# Nanobody substitutions against a bacterial mobile element protein

The target is a mobile element protein from bacteria, and the sequence shown may be just one domain of it.

Target sequence: MKTPLFVRPLTDADHDALTSGLRSSDAFTLRRCQIVLASSRGEHASAIARQLGCSEQGVRNAIAAFNRAGTAALARRSSRPATPASYRSSPPPCGNVRDAA

The site is mostly helical. It offers nonpolar side chains (L22, L30, L37, A38, L52), polar ones (H15, T19, Q34, S40, Q51) and charges (D16, R41, R50), with L10 in a loop.

The binder is a nanobody of 118 residues, numbered sequentially rather than by an antibody scheme.

Starting sequence: QVQLVETGGGLVQPGGSLKLSCAASGSTSRIVIMGWYRQAPGKQRELVATMFGDVPAISEDSVKGRFTISRDNAKNTVYLQMNSLKPEDTAVYYCNAFRLGRSGRDYWGQGTQVTVSS

Predicted complex (target, then binder):
């Protein structure tokens, strides 16, 4: 049984970004907003994963990224072209695409 | 405050269809999740379907392919289309909404009875 992981308490700025991100045309942003909102109401990562049809690890990664980086974690990272050696694990079905570290 | 009103329940024969509606009123601008739960007699309330913003999700394996959740974007109303109904779908169906705020809050409707019987 994995340790429960929940999103940290949301700020007013988080509320605005998450509400806006639910209307995003970017699948990565949309999925991360869904995950964070579900976690904020107390849903466990396994339940969120089942609802969204994606991996639990992807859900946990999204929650951890948001707790660490806030609303910046809602945007796909693509600041510079990566070399082939900087390949990250493939995104899970949840749209947790190659979120760059 | 948010008020949720369910409509569309009733008595239907096995194999039939019903469409439930849930209209939200009041302070609805920050409702970010809406969904449907059901509770059969003597059982715990269970999540059936969720609408994350405009994106549907079905949580119950036994209803996948038969139930569809949808939303009217203009009216803060979610629907549950229930097809191929079975006696085991008999329950009180509750609408739920999660409103974002300083302390996020769940709101519940009164419930609407769905009875599937010959």
């Amino acid at each position: 049984m994995k340790t429960p992981l929940f999103v940290r308490p949301l700020t007013d700025a988080d509320h605005d970004a998450l509400t806006s991100g639910l209307r995003s045309s970017d699948a990565f942003t949309l999925r991360r907003c869904q995950i964070v909102l579900a976690s904020s109401r107390g849903e466990h990562a396994s339940a969120i994963a089942r609802q969204l049809g994606c991996s639990e690890q992807g859900v946990r990664n999204a929650i951890a990224a948001f707790n660490r980086a806030g609303t910046a974690a809602l945007a796909r990272r693509s600041s510079r072209p990566a070399t082939p050696a900087s390949y990250r694990s493939s995104p899970p079905p949840c749209g947790n695409v190659r979120d760059a570290a | 405050q948010v008020q949720l009103v369910e409509t569309g329940g009733g008595l239907v024969q096995p194999g039939g269809s019903l469409k439930l509606s849930c209209a939200a009123s009041g302070s609805t601008s920050r409702i970010v999740i809406m969904g449907w739960y059901r509770q059969a007699p003597g059982k715990q309330r269970e999540l059936v379907a969720t609408m994350f913003g405009d994106v549907p999700a079905i949580s119950e394996d036994s209803v996948k392919g038969r139930f569809t959740i949808s939303r009217d974007n203009a009216k803060n109303t979610v629907y549950l289309q229930m097809n191929s109904l079975k006696p085991e779908d008999t329950a009180v169906y509750y609408c739920n909404a999660f409103r974002l705020g300083r302390s996020g809050r769940d709101y519940w409707g009164q419930g609407t009875q769905v009875t599937v019987s010959s």

Every structure and binding outcome here is a computed prediction, with no experimental measurement behind it. Each mutant is made from, and compared with, the working design: the best one so far.

## V to Y at position 32

What follows from V to Y at position 32, in the binder's CDR1?

Prediction: The substitution is expected to reduce affinity sharply. V32 rests against target L22 and L37, whereas the tyrosine mutant has no reliable pose. A large ring with a polar hydroxyl may fit poorly between these leucines. Valine stays.

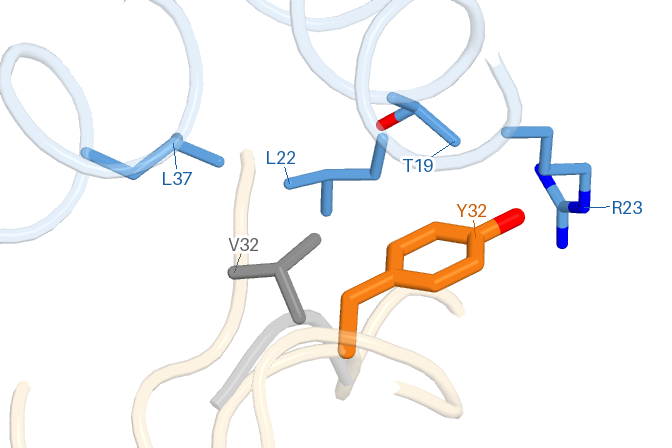
V to Y at position 32 near target T19, L22, R23 and L37, with the old side chain gray, the new one orange and target residues blue. Throughout, dashed lines are the polar contacts of just the one model drawn; the description keeps to bonds found in a majority of the models.

## F to Y at position 52, N to Y at position 96

How does the binder fare with F to Y at position 52 in CDR2 and N to Y at position 96 in CDR3?

Prediction: It underperforms badly in silico. Originally F52 lies against target Q34, A38, Q51 and L52, and N96 hydrogen bonds to target R41. The mutant cannot be placed with confidence. Either the added hydroxyl at 52 or the bulk at 96 could be responsible, and neither is kept.

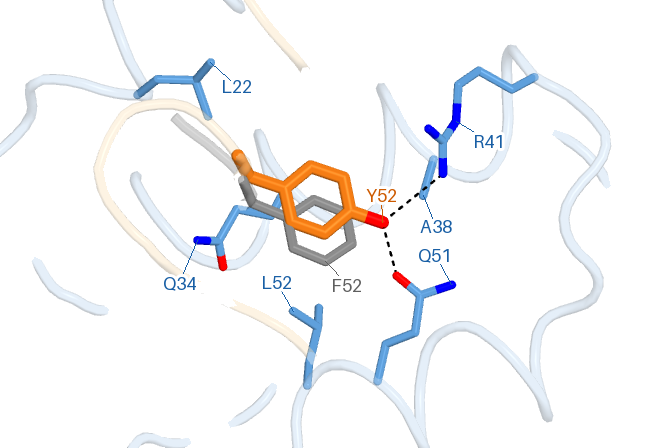
F to Y at position 52, with target Q34, A38, Q51 and L52.

## F to I at position 52, G to S at position 104

What about F to I at position 52, together with G to S at position 104 in CDR3?

Prediction: The pair is expected to enhance affinity. I52 keeps only target Q34 among the ring's partners, while binder A57 now meets target Q51. S104 grazes target H15, where glycine made no lasting contact. A smaller side chain at 52 may let CDR2 settle more comfortably, though the two effects cannot be separated. Both enter the working design.

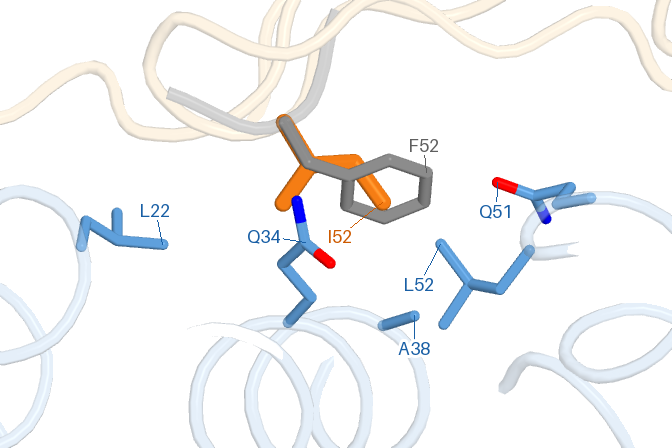
F to I at position 52, with target Q34, A38, Q51 and L52.

## V to T at position 55, F to Y at position 98

V to T at position 55 in CDR2 and F to Y at position 98 in CDR3 each introduce a hydroxyl. What is the result?

Prediction: Together they are predicted to stabilize the complex. V55 only skims target L30 and Q34, but the similarly sized T55 sits against Q34 and hydrogen bonds to it. Y98 preserves the ring's contact with target R41 and adds hydrogen bonds to the side chain and backbone of target S40. Both hydroxyls appear to find partners without sacrificing fit, although neither is tested alone. Both are carried forward.

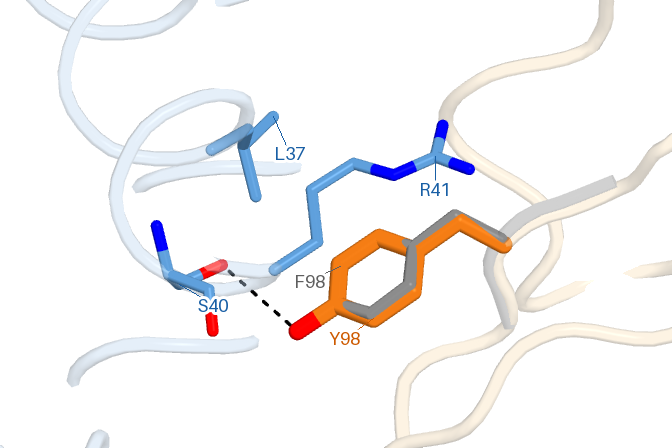
F to Y at position 98, with target L37, S40 and R41.

## I to L at position 33

Does I to L at position 33, an exchange of isomers in CDR1, matter?

Prediction: A large reduction in affinity is expected. Both side chains lie against target L37, so the contacts do not explain it. Isoleucine branches closer to the backbone and may support the loop's shape differently. I33 remains.

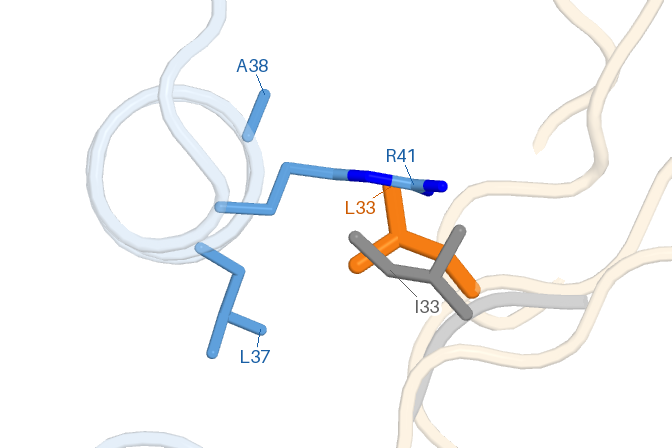
I to L at position 33, with target L37, A38 and R41.

## V to F at position 32, D to N at position 106

What happens with V to F at position 32 and D to N at position 106 in CDR3?

Prediction: The complex is predicted to be strongly destabilized. No dependable pose emerges. Phenylalanine enlarges the side chain facing target L22 and L37, while asparagine removes the charge behind D106's salt bridge with target R41. Either could be costly, and the working design is unchanged.

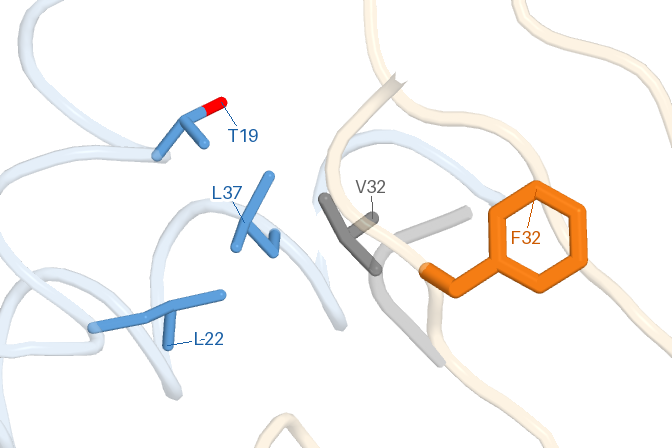
V to F at position 32, laid onto the earlier design's pose, with target T19, L22 and L37.

## A to R at position 57, L to F at position 100

How do A to R at position 57 in CDR2 and L to F at position 100 in CDR3 perform?

Prediction: This mutant underperforms by a wide margin in silico. In the working design, A57 lightly touches target Q51 and L52, and L100 nestles against target H15 and L37. Both replacements are bulkier, so crowding is plausible, but the mutant's pose is too uncertain to show it. Both are discarded.

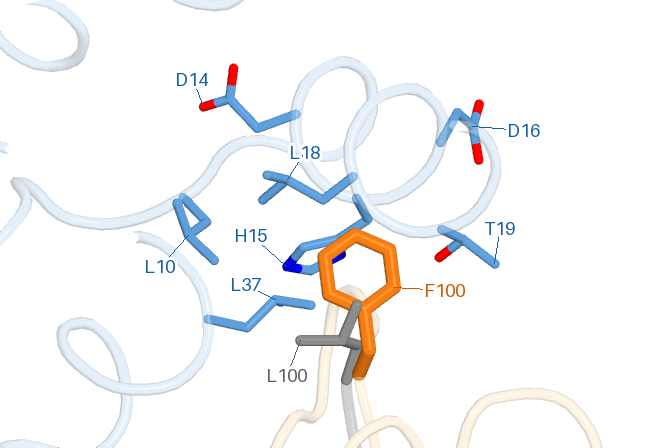
L to F at position 100, laid onto the earlier design's pose, with target L10, H15, T19 and L37.

## I to Y at position 52, Y to S at position 98

What comes of I to Y at position 52 with Y to S at position 98?

Prediction: Affinity is expected to fall steeply. The mutant has no trustworthy pose. Serine retains a hydroxyl but probably cannot reach target S40 or cover target R41 as Y98 does. Tyrosine replaces the compact I52 beside target Q34, and again appears at 52 in a poorly scoring pair, though never alone. I52 and Y98 stay.

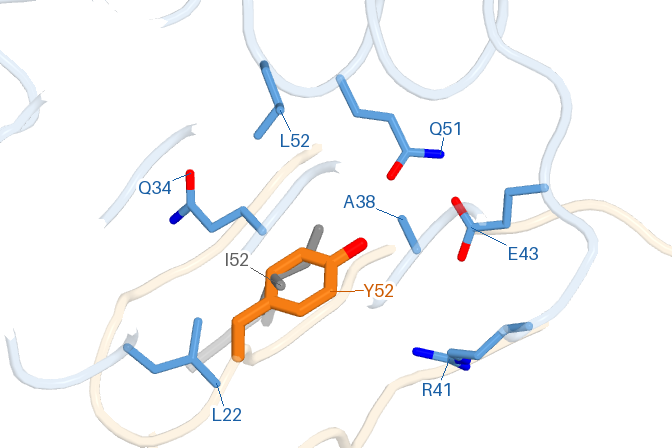
I to Y at position 52, with target Q34, A38, Q51 and L52.

## R to A at position 30, G to T at position 101

What is the effect of R to A at position 30 in CDR1 and G to T at position 101 in CDR3?

Prediction: These substitutions are predicted to destabilize the complex greatly. R30 brushes target H15, A30 makes no persistent contact, and position 101 stays marginally in touch with H15. Such small differences hardly explain the result. R30 does form a salt bridge with target D16 in the starting model, so its charge may matter. Neither substitution is kept.

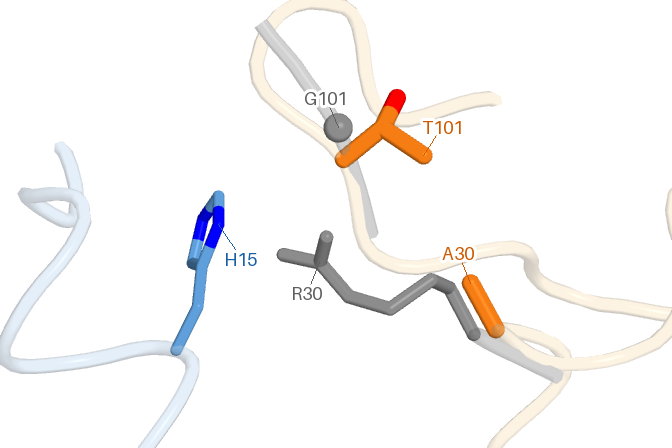
R to A at position 30 and G to T at position 101, with target H15.

## A to Y at position 57, L to S at position 100

How does the binder respond to A to Y at position 57 and L to S at position 100?

Prediction: It underperforms severely in silico. Y57 spreads over target A38, E43, Q51 and L52, while S100 trades leucine's partners, target H15 and L37, for T19. The pose shifts: binder V32 leaves target L22 and L37 for T19, and binder L47 leaves target Q51 for G42. Binder Y37 gains a hydrogen bond to the target R41 backbone, but the new contacts apparently cannot replace the lost hydrophobic fit. The mutant is set aside.

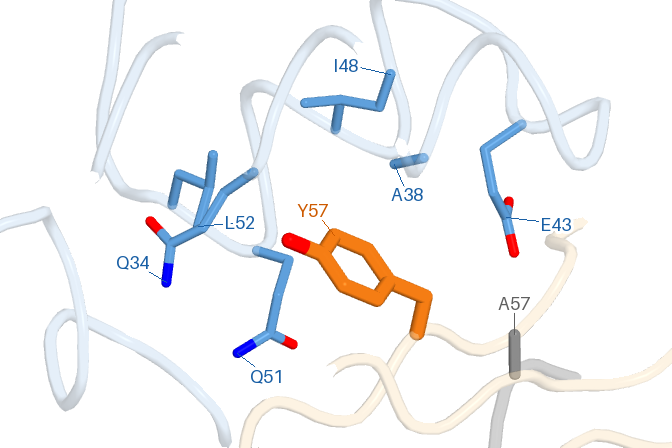
A to Y at position 57, with target A38, E43, Q51 and L52.

## G to P at position 53

What does G to P at position 53 do in CDR2?

Prediction: It is expected to reduce affinity greatly. G53 just grazes target L22. P53 makes a backbone hydrogen bond to target Q34, but the binder moves, separating its Y98 from target S40 and its L47 from target Q51. Binder R30 also approaches the like charge of target R23. Proline's restricted backbone may force this rearrangement, and glycine stays.

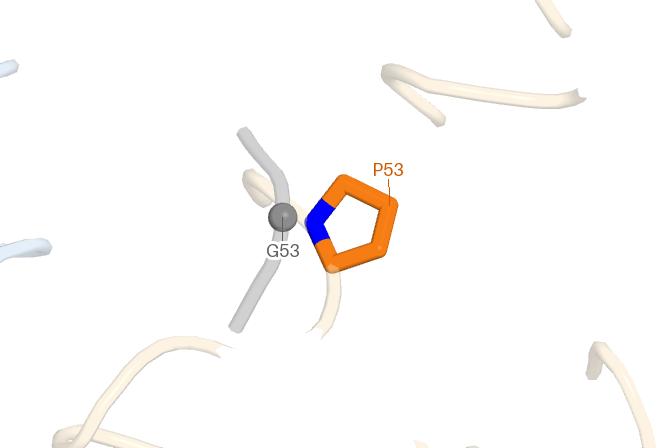
G to P at position 53, with the old binder laid onto the new pose and no target residue close enough to be drawn.

## S to P at position 59

And what does S to P at position 59 do, further along CDR2?

Prediction: This mutant outperforms the working design in silico. Serine has no lasting target contact, whereas P59 leans against target R50 and Q51. Its ring plausibly suits the carbon stretches of those long side chains, and may also steady the backbone. P59 joins the working design.

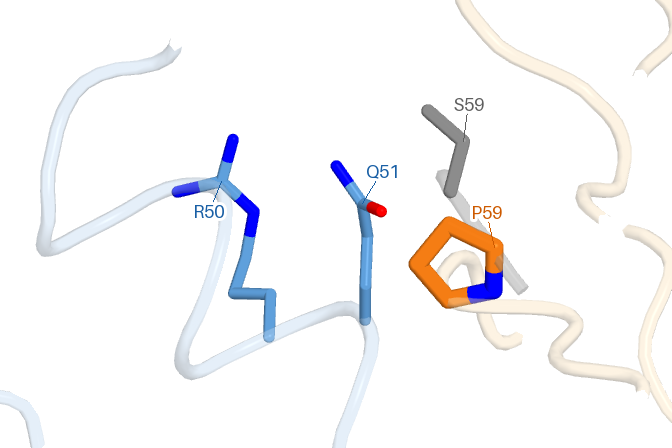
S to P at position 59, with target R50 and Q51.

## G to L at position 101, D to Q at position 106

Where do G to L at position 101 and D to Q at position 106 lead?

Prediction: Marked destabilization of the complex is predicted. L101 turns a glancing contact with target H15 into a backbone hydrogen bond. Q106 hydrogen bonds to the backbone of target R41, but aspartate's salt bridge is gone. Both mutants that neutralize position 106 fare poorly, suggesting that the charge matters, though each carries another substitution. G101 and D106 remain.

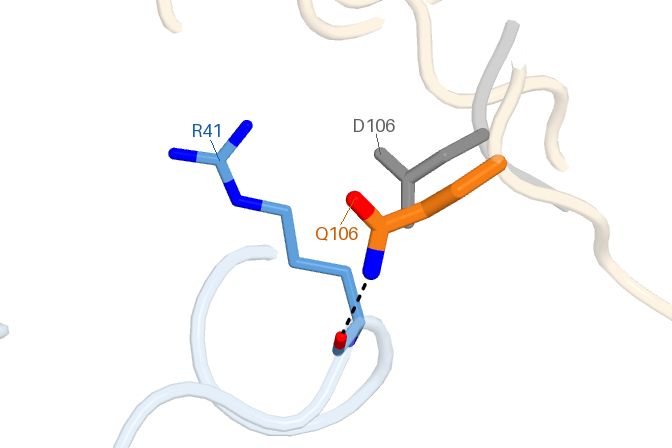
D to Q at position 106, with target R41.

## V to F at position 32

What does V to F at position 32 do on its own?

Prediction: It is expected to reduce affinity. F32 keeps target L22 and L37 and adds T19. Binder I33, Y98 and L100 also pick up target R41, L37 and L18, respectively. A longer set of contacts need not mean a better fit: with the tyrosine result, this suggests that an aromatic ring is too large here. Valine is retained.

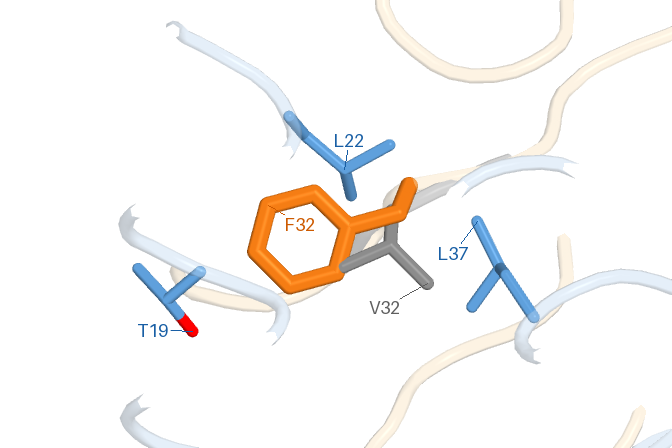
V to F at position 32, with target T19, L22 and L37.

## T to I at position 55, L to F at position 100

How does T to I at position 55 combine with L to F at position 100?

Prediction: The combination underperforms heavily in silico. I55 touches target L30 but lacks threonine's hydrogen bond to target Q34. F100 keeps leucine's partners, target H15 and L37. Elsewhere, binder I33 reaches target R41, while binder Y98 loses its bond to the target S40 side chain. The missing hydrogen bonds may account for the decline. Neither substitution is adopted.

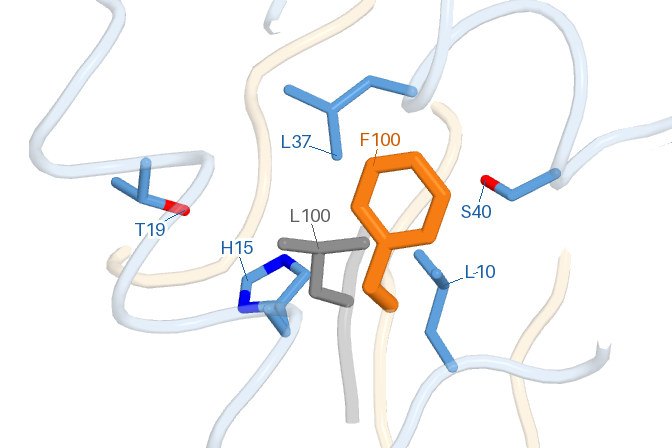
L to F at position 100, with target L10, H15, T19, L37 and S40.

## L to W at position 100, S to R at position 104

What follows from L to W at position 100 and S to R at position 104?

Prediction: The pair is predicted to destabilize the complex substantially. W100 keeps target H15 but leaves L37, reaching toward L10 and T11 and hydrogen bonding to D12. R104 loses serine's faint contact with H15. Binder R30 gains a salt bridge with target D12, yet binder V32 parts from target L22. Tryptophan may be too large to sit where leucine does. The working design stands.

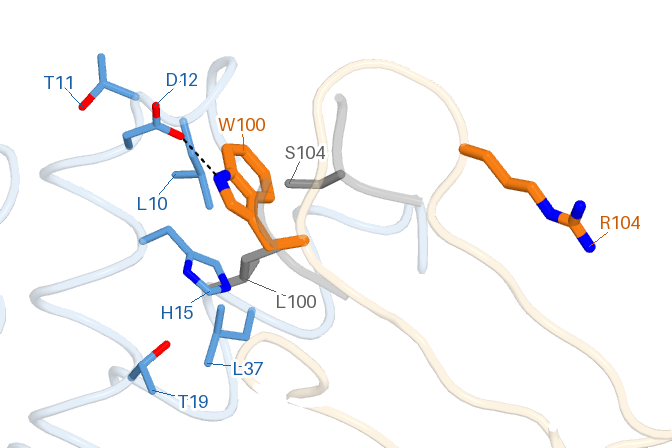
L to W at position 100 and S to R at position 104, with target L10, T11, D12, H15 and L37.

## L to I at position 100, G to T at position 101

What about L to I at position 100 with G to T at position 101?

Prediction: Affinity is expected to stay about the same. I100 meets target H15 and L37 as leucine does, suggesting that an aliphatic side chain of this size suffices. Backbone hydrogen bonds form from T101 to target H15 and from binder P59 to target R50, without evident benefit. Since T101 is tolerated here, R to A at position 30 becomes the likelier cause of that earlier loss. The working design keeps L100 and G101.

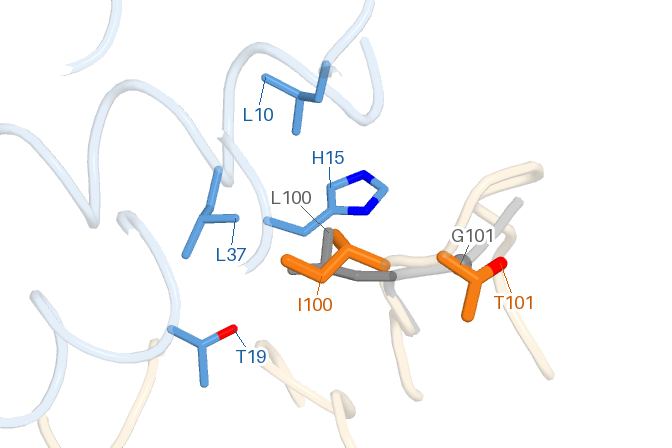
L to I at position 100 and G to T at position 101, with target L10, H15, T19 and L37.

## T to N at position 50, P to Y at position 59

How do T to N at position 50 and P to Y at position 59, both in CDR2, turn out?

Prediction: A large drop in affinity is expected. Position 50 only brushes target Q51 with either residue, while Y59 gives up proline's contacts with target R50 and Q51. That loss is a plausible cause, although N50 may contribute. Both substitutions are dropped.

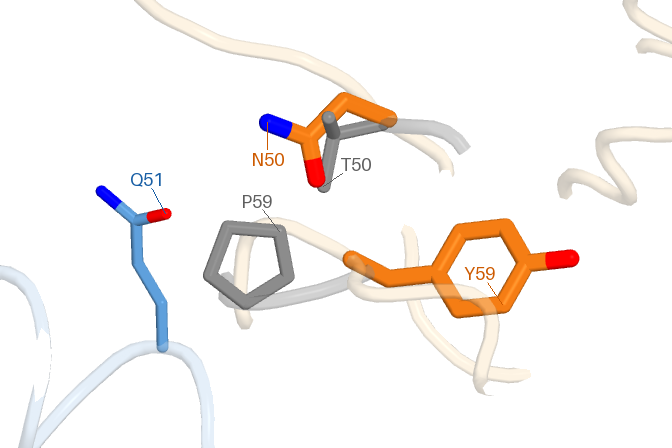
P to Y at position 59 and T to N at position 50, with the old binder laid onto the new pose, beside target Q51.

## The resulting design and what the target favors

The best design carries F to I at position 52, V to T at position 55, S to P at position 59, F to Y at position 98 and G to S at position 104. It far outperforms the starting nanobody in silico, and its interface is predicted with confidence.

Final sequence: QVQLVETGGGLVQPGGSLKLSCAASGSTSRIVIMGWYRQAPGKQRELVATMIGDTPAIPEDSVKGRFTISRDNAKNTVYLQMNSLKPEDTAVYYCNAYRLGRSSRDYWGQGTQVTVSS

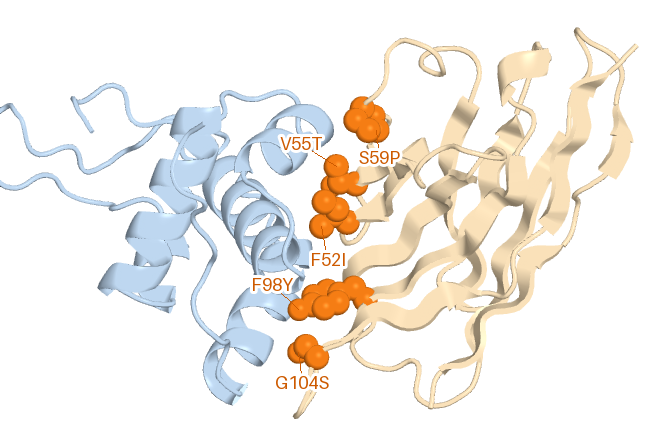
The final complex, with the target pale blue, the binder pale orange and side chains that differ from the start as orange spheres.

The predictions favor compact aliphatic side chains around target L37: binder V32, which also meets target L22, I33, and leucine or isoleucine at 100, which also meets target H15. Along CDR2 they favor I52 and a hydrogen-bonding T55 at target Q34, a small A57 at target Q51, and P59 against target R50 and Q51. In the framework, binder L47 adds contact with Q51, and binder E60 forms a salt bridge with R50.

Target R41 is a polar hub, pairing with the negative charge of binder D106 and hydrogen bonding to binder Y37 and N96. Binder Y98 lies against it while bonding to target S40. At the other side of the site, binder R30 offers a positive charge to target D16.

The predictions disfavor aromatic rings at binder position 32, leucine at 33 and proline at 53. On the weaker evidence of paired substitutions, they also disfavor tyrosine at 52, bulk at 57, aromatic or small polar residues at 100, and loss of charge at 30 or 106. Above all, they favor preserving the existing fit over adding contacts that displace it.